# Side-chain edits in a minibinder against a Hemophilus-specific protein

This site on a Hemophilus-specific protein from Pasteurellaceae mixes acidic side chains with a few hydrophobic ones across its strands and loops. A binder must cover the greasy patches while leaving each carboxylate either water or a polar partner. All structures and binding effects here are computed, and none is measured.

Target sequence: MSNYVKTELSEQFRIVAVEFDLEDNRIFELGERINAEYEVAYMNGYNWAAFLRAYLSIYRPSLLELLEEDPEAECYYVTYPLSEKSKEKARELKNIIVYLVENEDEILNFIGEHIDNIEWD

Starting 72-residue binder: RRIDYRGLDSRIRILARLLIRQGFYPERDEETGDWFARKTDPNDPDGSERLPNGPIITPEEFRALLADVREI

Folding the sequences together gives this model.
Amino acid sequence: MSNYVKTELSEQFRIVAVEFDLEDNRIFELGERINAEYEVAYMNGYNWAAFLRAYLSIYRPSLLELLEEDPEAECYYVTYPLSEKSKEKARELKNIIVYLVENEDEILNFIGEHIDNIEWD
Amino acid sequence: RRIDYRGLDSRIRILARLLIRQGFYPERDEETGDWFARKTDPNDPDGSERLPNGPIITPEEFRALLADVREI
Repeated sequence: MSNYVKTELSEQFRIVAVEFDLEDNRIFELGERINAEYEVAYMNGYNWAAFLRAYLSIYRPSLLELLEEDPEAECYYVTYPLSEKSKEKARELKNIIVYLVENEDEILNFIGEHIDNIEWD
Repeated sequence: RRIDYRGLDSRIRILARLLIRQGFYPERDEETGDWFARKTDPNDPDGSERLPNGPIITPEEFRALLADVREI
């Protein structure tokens, strides 16, 4: 089960959230393997946000619209304003994260091709 | 790290982040086990100092907010 990423909503706060837990052992170990290939990619939440922003800008740019990023060292956390469209976007973003975690070579290839264009800091 | 988020309900984690954006700091009452939140001092850059007579999100209000957070 891919329980390291969750999509949740709050009607009172009017948001849909995606939370990617970087403290999950599978995700932490993935980050270490990426960092072994690319010294700049520590793969904390700020680095995951930078990578995902670049990746989405090329492959799913609509998912960046109205997306608010609030990462931490141990978590990639983002929100959309609540709507039926944003629920679909959040589910798609979750599915993309799961896909990338399960297809590590795509992460490594993307970083290698775009390393100068990813805002790692 | 403050809290082990892996053992905590994801809805509590998300609500905590939402409350922090609003200037409230979630706390757990050690006697009751209930969650509540206090307004933080906007002049404290850490967001950890409480505003002395500031508003409180009571345990009852916290439970209602938590019930509104749901997985999709």

On the binder's first helix, R13, R17 and R21 pair with target acids, while I14, L15 and L18 lie against a patch that includes target F13, I15 and A17. On the second helix, D68 meets target residues 10 to 12, and the tail residues R70 and I72 make backbone hydrogen bonds with a target strand. This design is the current lead until a variant improves on it. Edits always name binder residues.

1. The R21V, D68Y variant seems, in prediction, to bind far less strongly than the current lead. R21 originally pairs with target D70 and hydrogen-bonds to target T79, while D68 hydrogen-bonds to target S10 and the backbone of target E11 and Q12. The variant has no reliable placement. Neither new side chain reproduces the old chemistry, so either could be responsible.

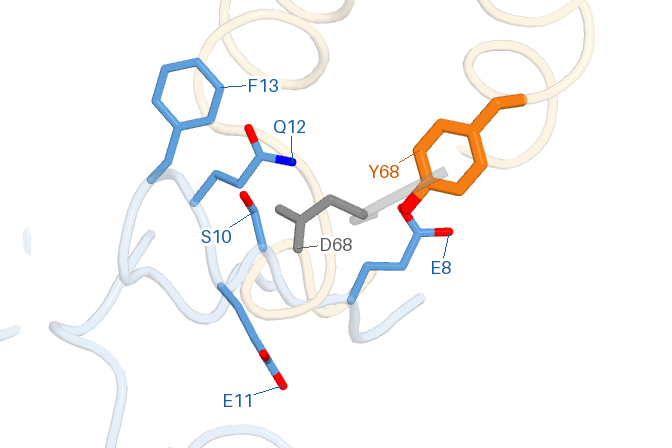
D68Y laid onto the earlier pose near target S10, E11 and Q12, with the old side chain gray, the new one orange and target residues blue. Throughout, dashed lines are the polar contacts of just the one model drawn; the text counts only contacts that most of the models share.

2. For R1V with S10N, the computed outcome is flat against the current lead. Binder S10's hydrogen bond to target E8 gives way to asparagine resting on target K6, and position 1 loses only a glancing contact with target E72. Neither original contact appears essential.

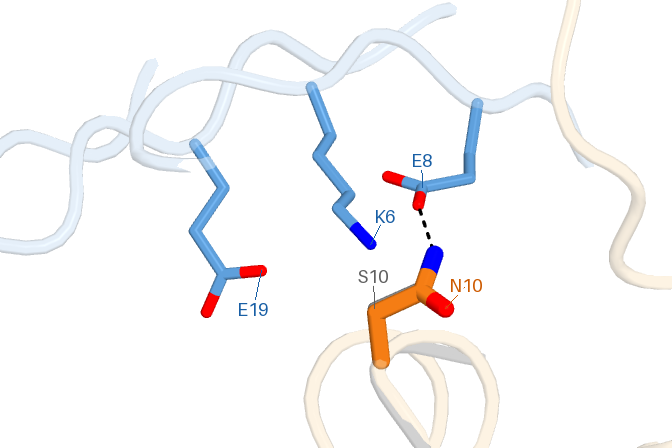
S10N beside target K6, E8 and E19.

3. Following R6Q and D68R, the target is expected to be bound far worse than by the current lead. R6 had rested on target E23, and D68 had accepted hydrogen bonds from the target backbone, a job arginine's side chain cannot do. That is a plausible cause, but no dependable complex emerges and the two edits are not separated.

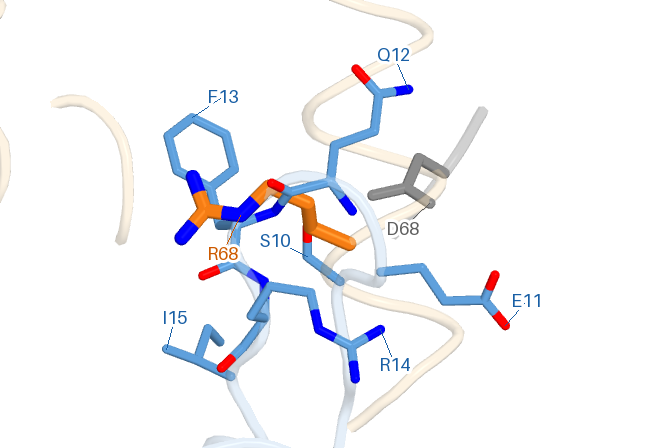
D68R superimposed on the earlier pose near target S10, E11 and Q12.

4. L18H is likely neutral for predicted binding, relative to the current lead. Histidine keeps leucine's contacts with target F13 and I15 and adds a hydrogen bond to target Y77. Nearby, binder R17 loses its salt bridge to target E19 and gains one to target D70. These exchanges may cancel, and leucine stays.

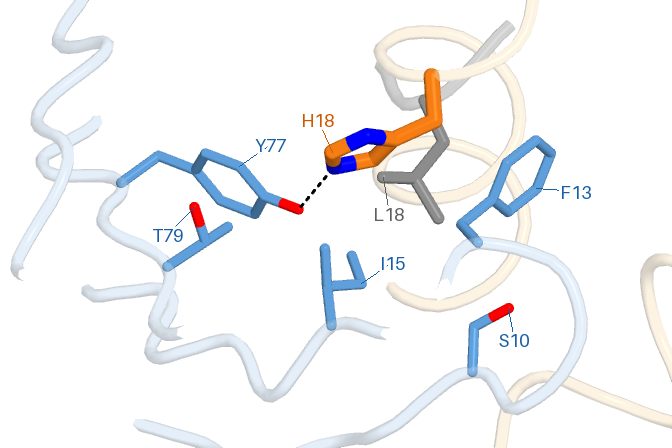
L18H among target F13, I15 and Y77.

5. Put simply, R21L with D68A is predicted to make the binder stick far less tightly than the current lead. Leucine cannot pair with target D70, alanine cannot supply the aspartate's hydrogen bonds, and the binding mode becomes uncertain. Three different replacements of D68 have now accompanied large losses, which implicates it, although each came with another edit.

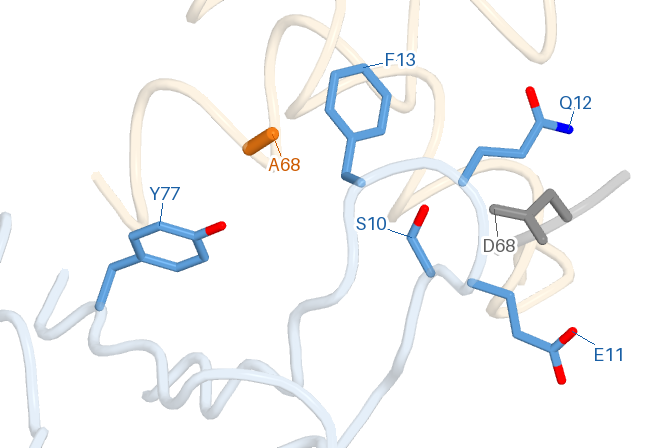
D68A overlaid on the earlier pose beside target S10, E11 and Q12.

6. It seems from modelling that the I14W, V69E variant binds far less strongly than the current lead. I14 had fitted against target E8 and A17, while V69 grazed target residues 8 to 10. Tryptophan may be too large, or glutamate may repel target E8, but there is no trustworthy structure to decide between them.

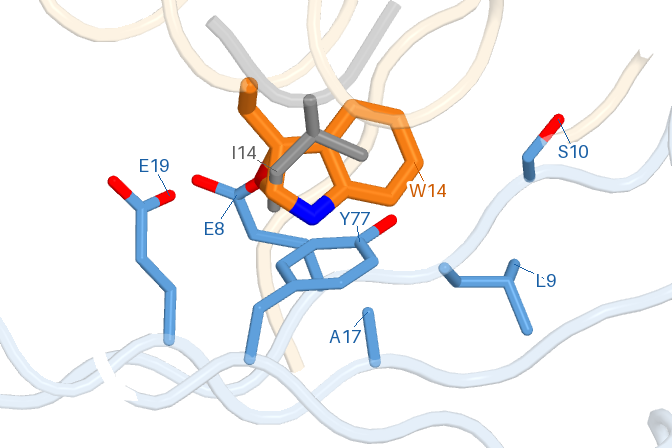
I14W with target E8, A17 and Y77.

7. Computed against the current lead, R13K with V69M is negative for binding. Lysine retains the salt bridge to target E19, and methionine remains as peripheral as valine. Elsewhere, binder S10 shifts its hydrogen bond from target E8 to E19, and binder E71 loses its packing against target E8. The edited residues' own contacts do not explain the loss.

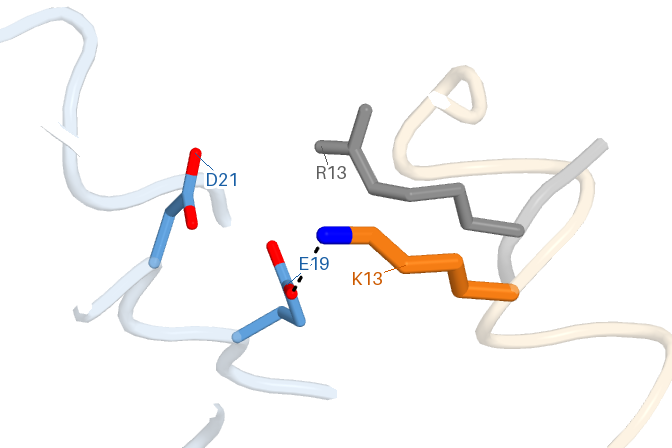
R13K near target E19 and D21.

8. Following R6K and R21K, the target is predicted to be bound better, and this variant becomes the current lead. K21 gives up arginine's hydrogen bond to target T79 but pairs with target E68 as well as D70. Binder K6 only brushes target E23. A compact charge shared between neighbouring acids could explain the gain, though this pair of edits cannot establish that.

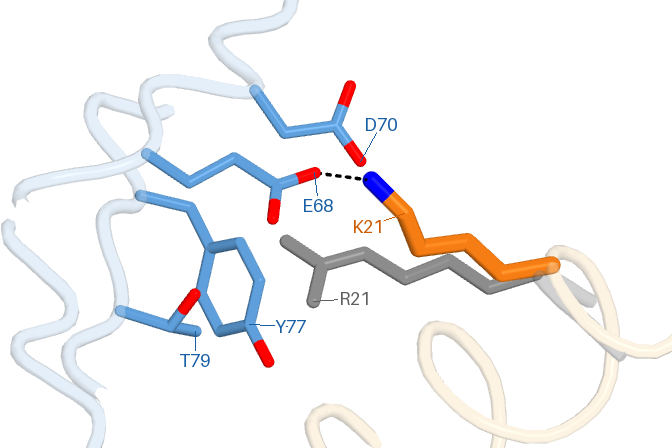
R21K with target E68, D70 and T79.

9. L18A with D34E is likely detrimental to modelled binding, relative to the current lead. Alanine still touches target F13 but no longer reaches target I15, and position 34 has no lasting target contact in either form. Since histidine preserved both contacts and was tolerated, position 18 may need enough bulk to span them.

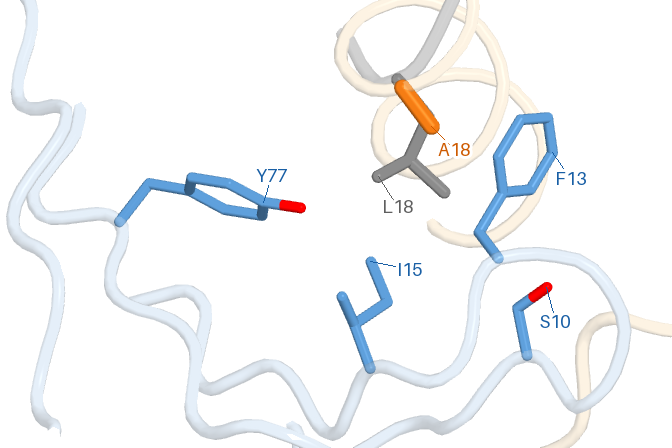
L18A beside target F13 and I15.

10. Put simply, I14M is expected to make the binder stick more tightly than the current lead, and it is carried forward. In the lead's model, isoleucine rests only against target E8, whereas methionine also reaches target L9, I15 and A17. This single edit earns the credit, probably because the longer nonpolar side chain covers more of the strand surface.

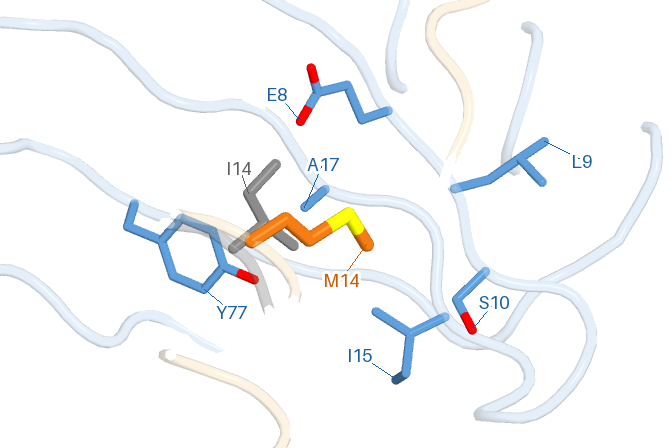
I14M among target E8, L9, I15 and A17.

11. The K6R variant seems, by computation, to bind about as strongly as the current lead, so lysine stays. Arginine restores packing against target E23, where lysine makes no persistent contact in this comparison. Because undoing R6K changes so little, R21K is the likelier source of the gain in variant 8.

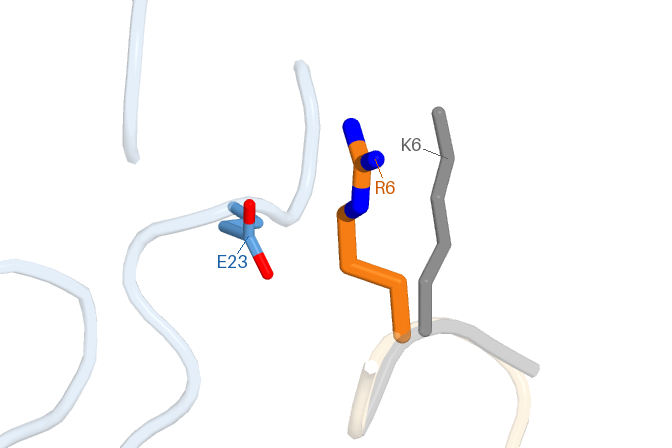
K6R next to target E23.

12. For R2M, the computed outcome is level with the current lead. A salt bridge to target E74 is replaced by a faint contact with target E72. Ion pairs on loops often contribute little because water competes for both charges, which may be the case here. R2 is retained.

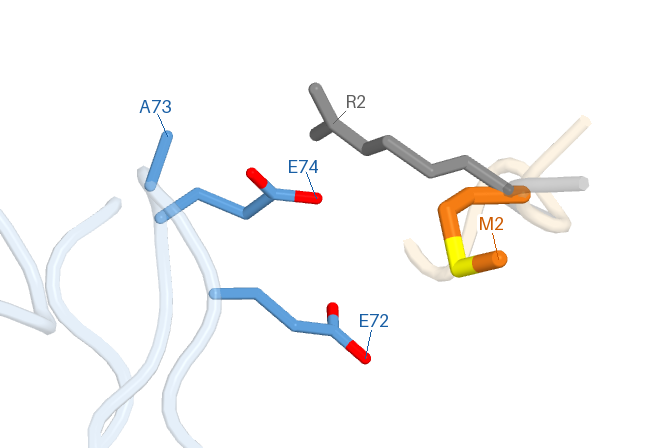
R2M near target E72, A73 and E74.

13. After M14R and L19A, predicted binding is far worse than for the current lead. M14 had covered target E8, L9, I15 and A17, while L19 only skimmed target F13. The variant cannot be placed with confidence. Burying a charge at position 14 may be costly, though shortening L19 could also disturb the binder's own packing.

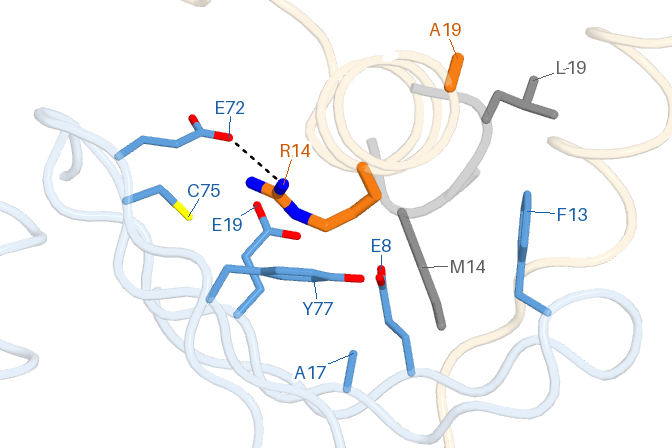
M14R and L19A with target E8, F13, A17 and Y77.

14. L65N with E71R is expected to be detrimental to binding, relative to the current lead. Position 65 stays marginal to target Q12 and F13. Where glutamate simply leaned on target E8, R71 forms a salt bridge, but both it and binder R13 now lie near the positive target K6. Repulsion may outweigh the new pairing, or asparagine may weaken the second helix.

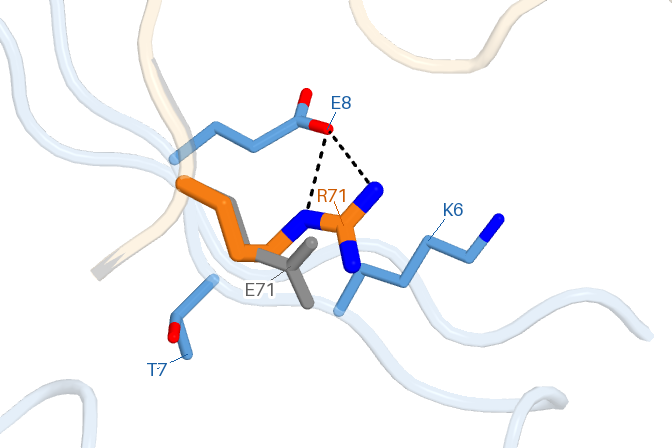
E71R beside target K6, T7 and E8.

15. In short, I3F with R38Y is predicted to make the binder stick more tightly, and both edits join the current lead. Neither loop position 3 nor strand position 38 has a sustained target contact before or after, so the contacts do not explain the gain. An effect on the binder's own fold is possible, and neither edit can be credited alone.

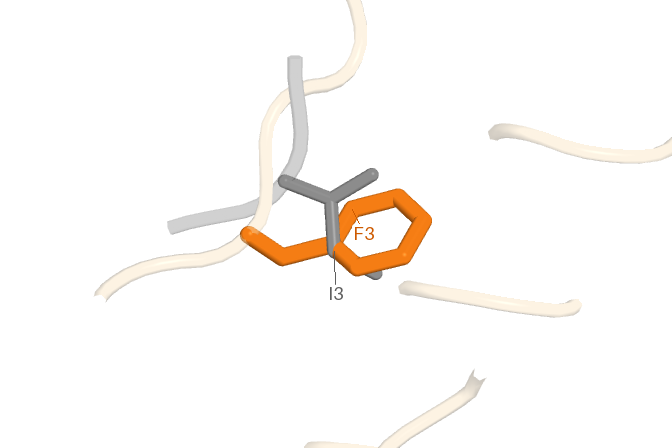
I3F, with no target residue close enough to draw.

16. The Y5F, R70K variant seems, in the model, to bind about as strongly as the current lead, which stands. Either ring at position 5 merely grazes target E72. Lysine loses arginine's salt bridge to target E11 and packing on target L9, but escapes the like charge of target K87. The backbone hydrogen bond to target L9 survives and may matter more than the side chain.

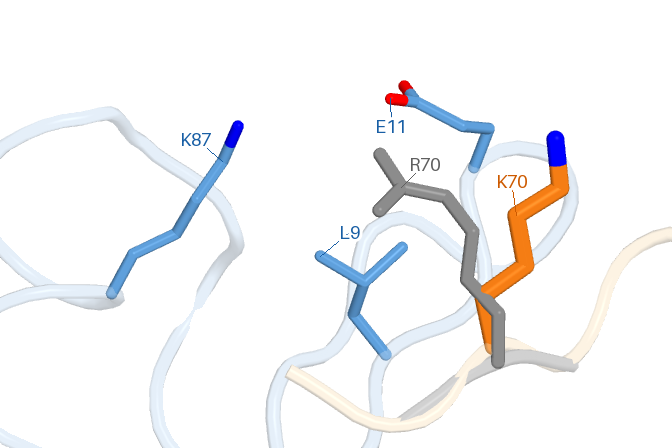
R70K with target L9, E11 and K87.

17. Computed against the current lead, K6R with E31K is flat for binding, and neither edit is kept. Here binder K6 is modelled in a salt bridge with target E23, which arginine hardly reaches, and position 31 makes no stable contact either way. The pairing at position 6 varies between models, suggesting that it bears little load.

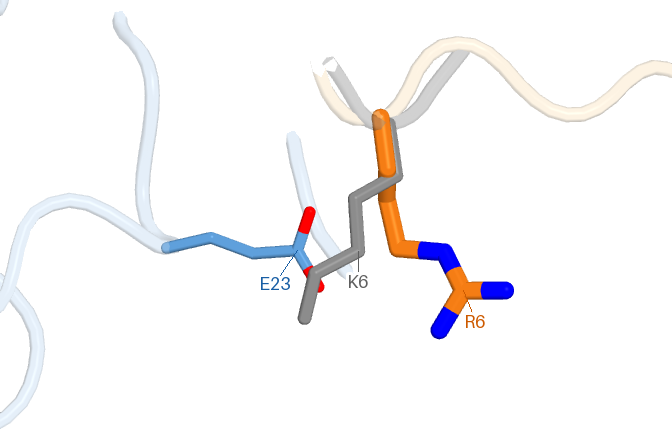
K6R alongside target E23.

18. M14F with R70K is likely neutral for predicted binding, so the current lead remains. Phenylalanine keeps methionine's contacts and adds target S10 and Y77. Lysine holds on to target L9 through both backbone and packing, while losing the salt bridge to target E11. Position 14 appears to accept a phenyl ring, but broader contact brings no net gain in this pair.

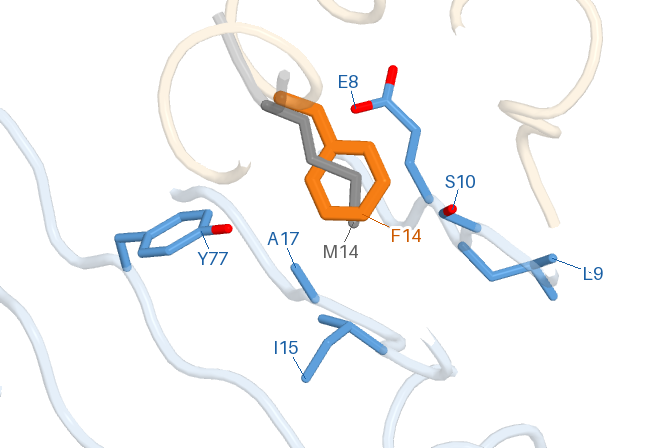
M14F among target E8, S10, I15, A17 and Y77.

The best design overall is variant 15, which carries I3F, R6K, I14M, R21K and R38Y. It is predicted to bind far better than the start, with a confidently modelled interface.

Final sequence: RRFDYKGLDSRIRMLARLLIKQGFYPERDEETGDWFAYKTDPNDPDGSERLPNGPIITPEEFRALLADVREI

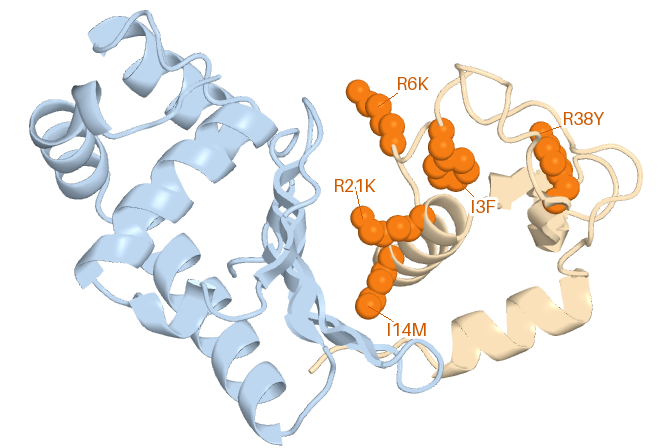
The final complex, with the target pale blue, the binder pale orange and side chains that differ from the start as orange spheres.

Against this target, the predictions favor a helix with a nonpolar centre flanked by positive charges. Binder position 14 suits methionine, with phenylalanine apparently tolerated, and position 18 suits a side chain that reaches both target F13 and I15. Around them, binder R13 and R17 pair with target E19, and binder K21 bridges target E68 and D70. The models also favor keeping binder D68 against target residues 10 to 12, and the tail backbone at positions 70 and 72 against target L9 and T7. The binder's F3 and Y38 help as a pair for unexplained reasons, while positions 2 and 6 allow some latitude.

The predictions argue against replacing D68, putting tryptophan or arginine at position 14, trimming position 18 to alanine, or adding positive charge beside target K6. Each of these cautions is inferred from variants with two edits, so the companion edit may share the blame.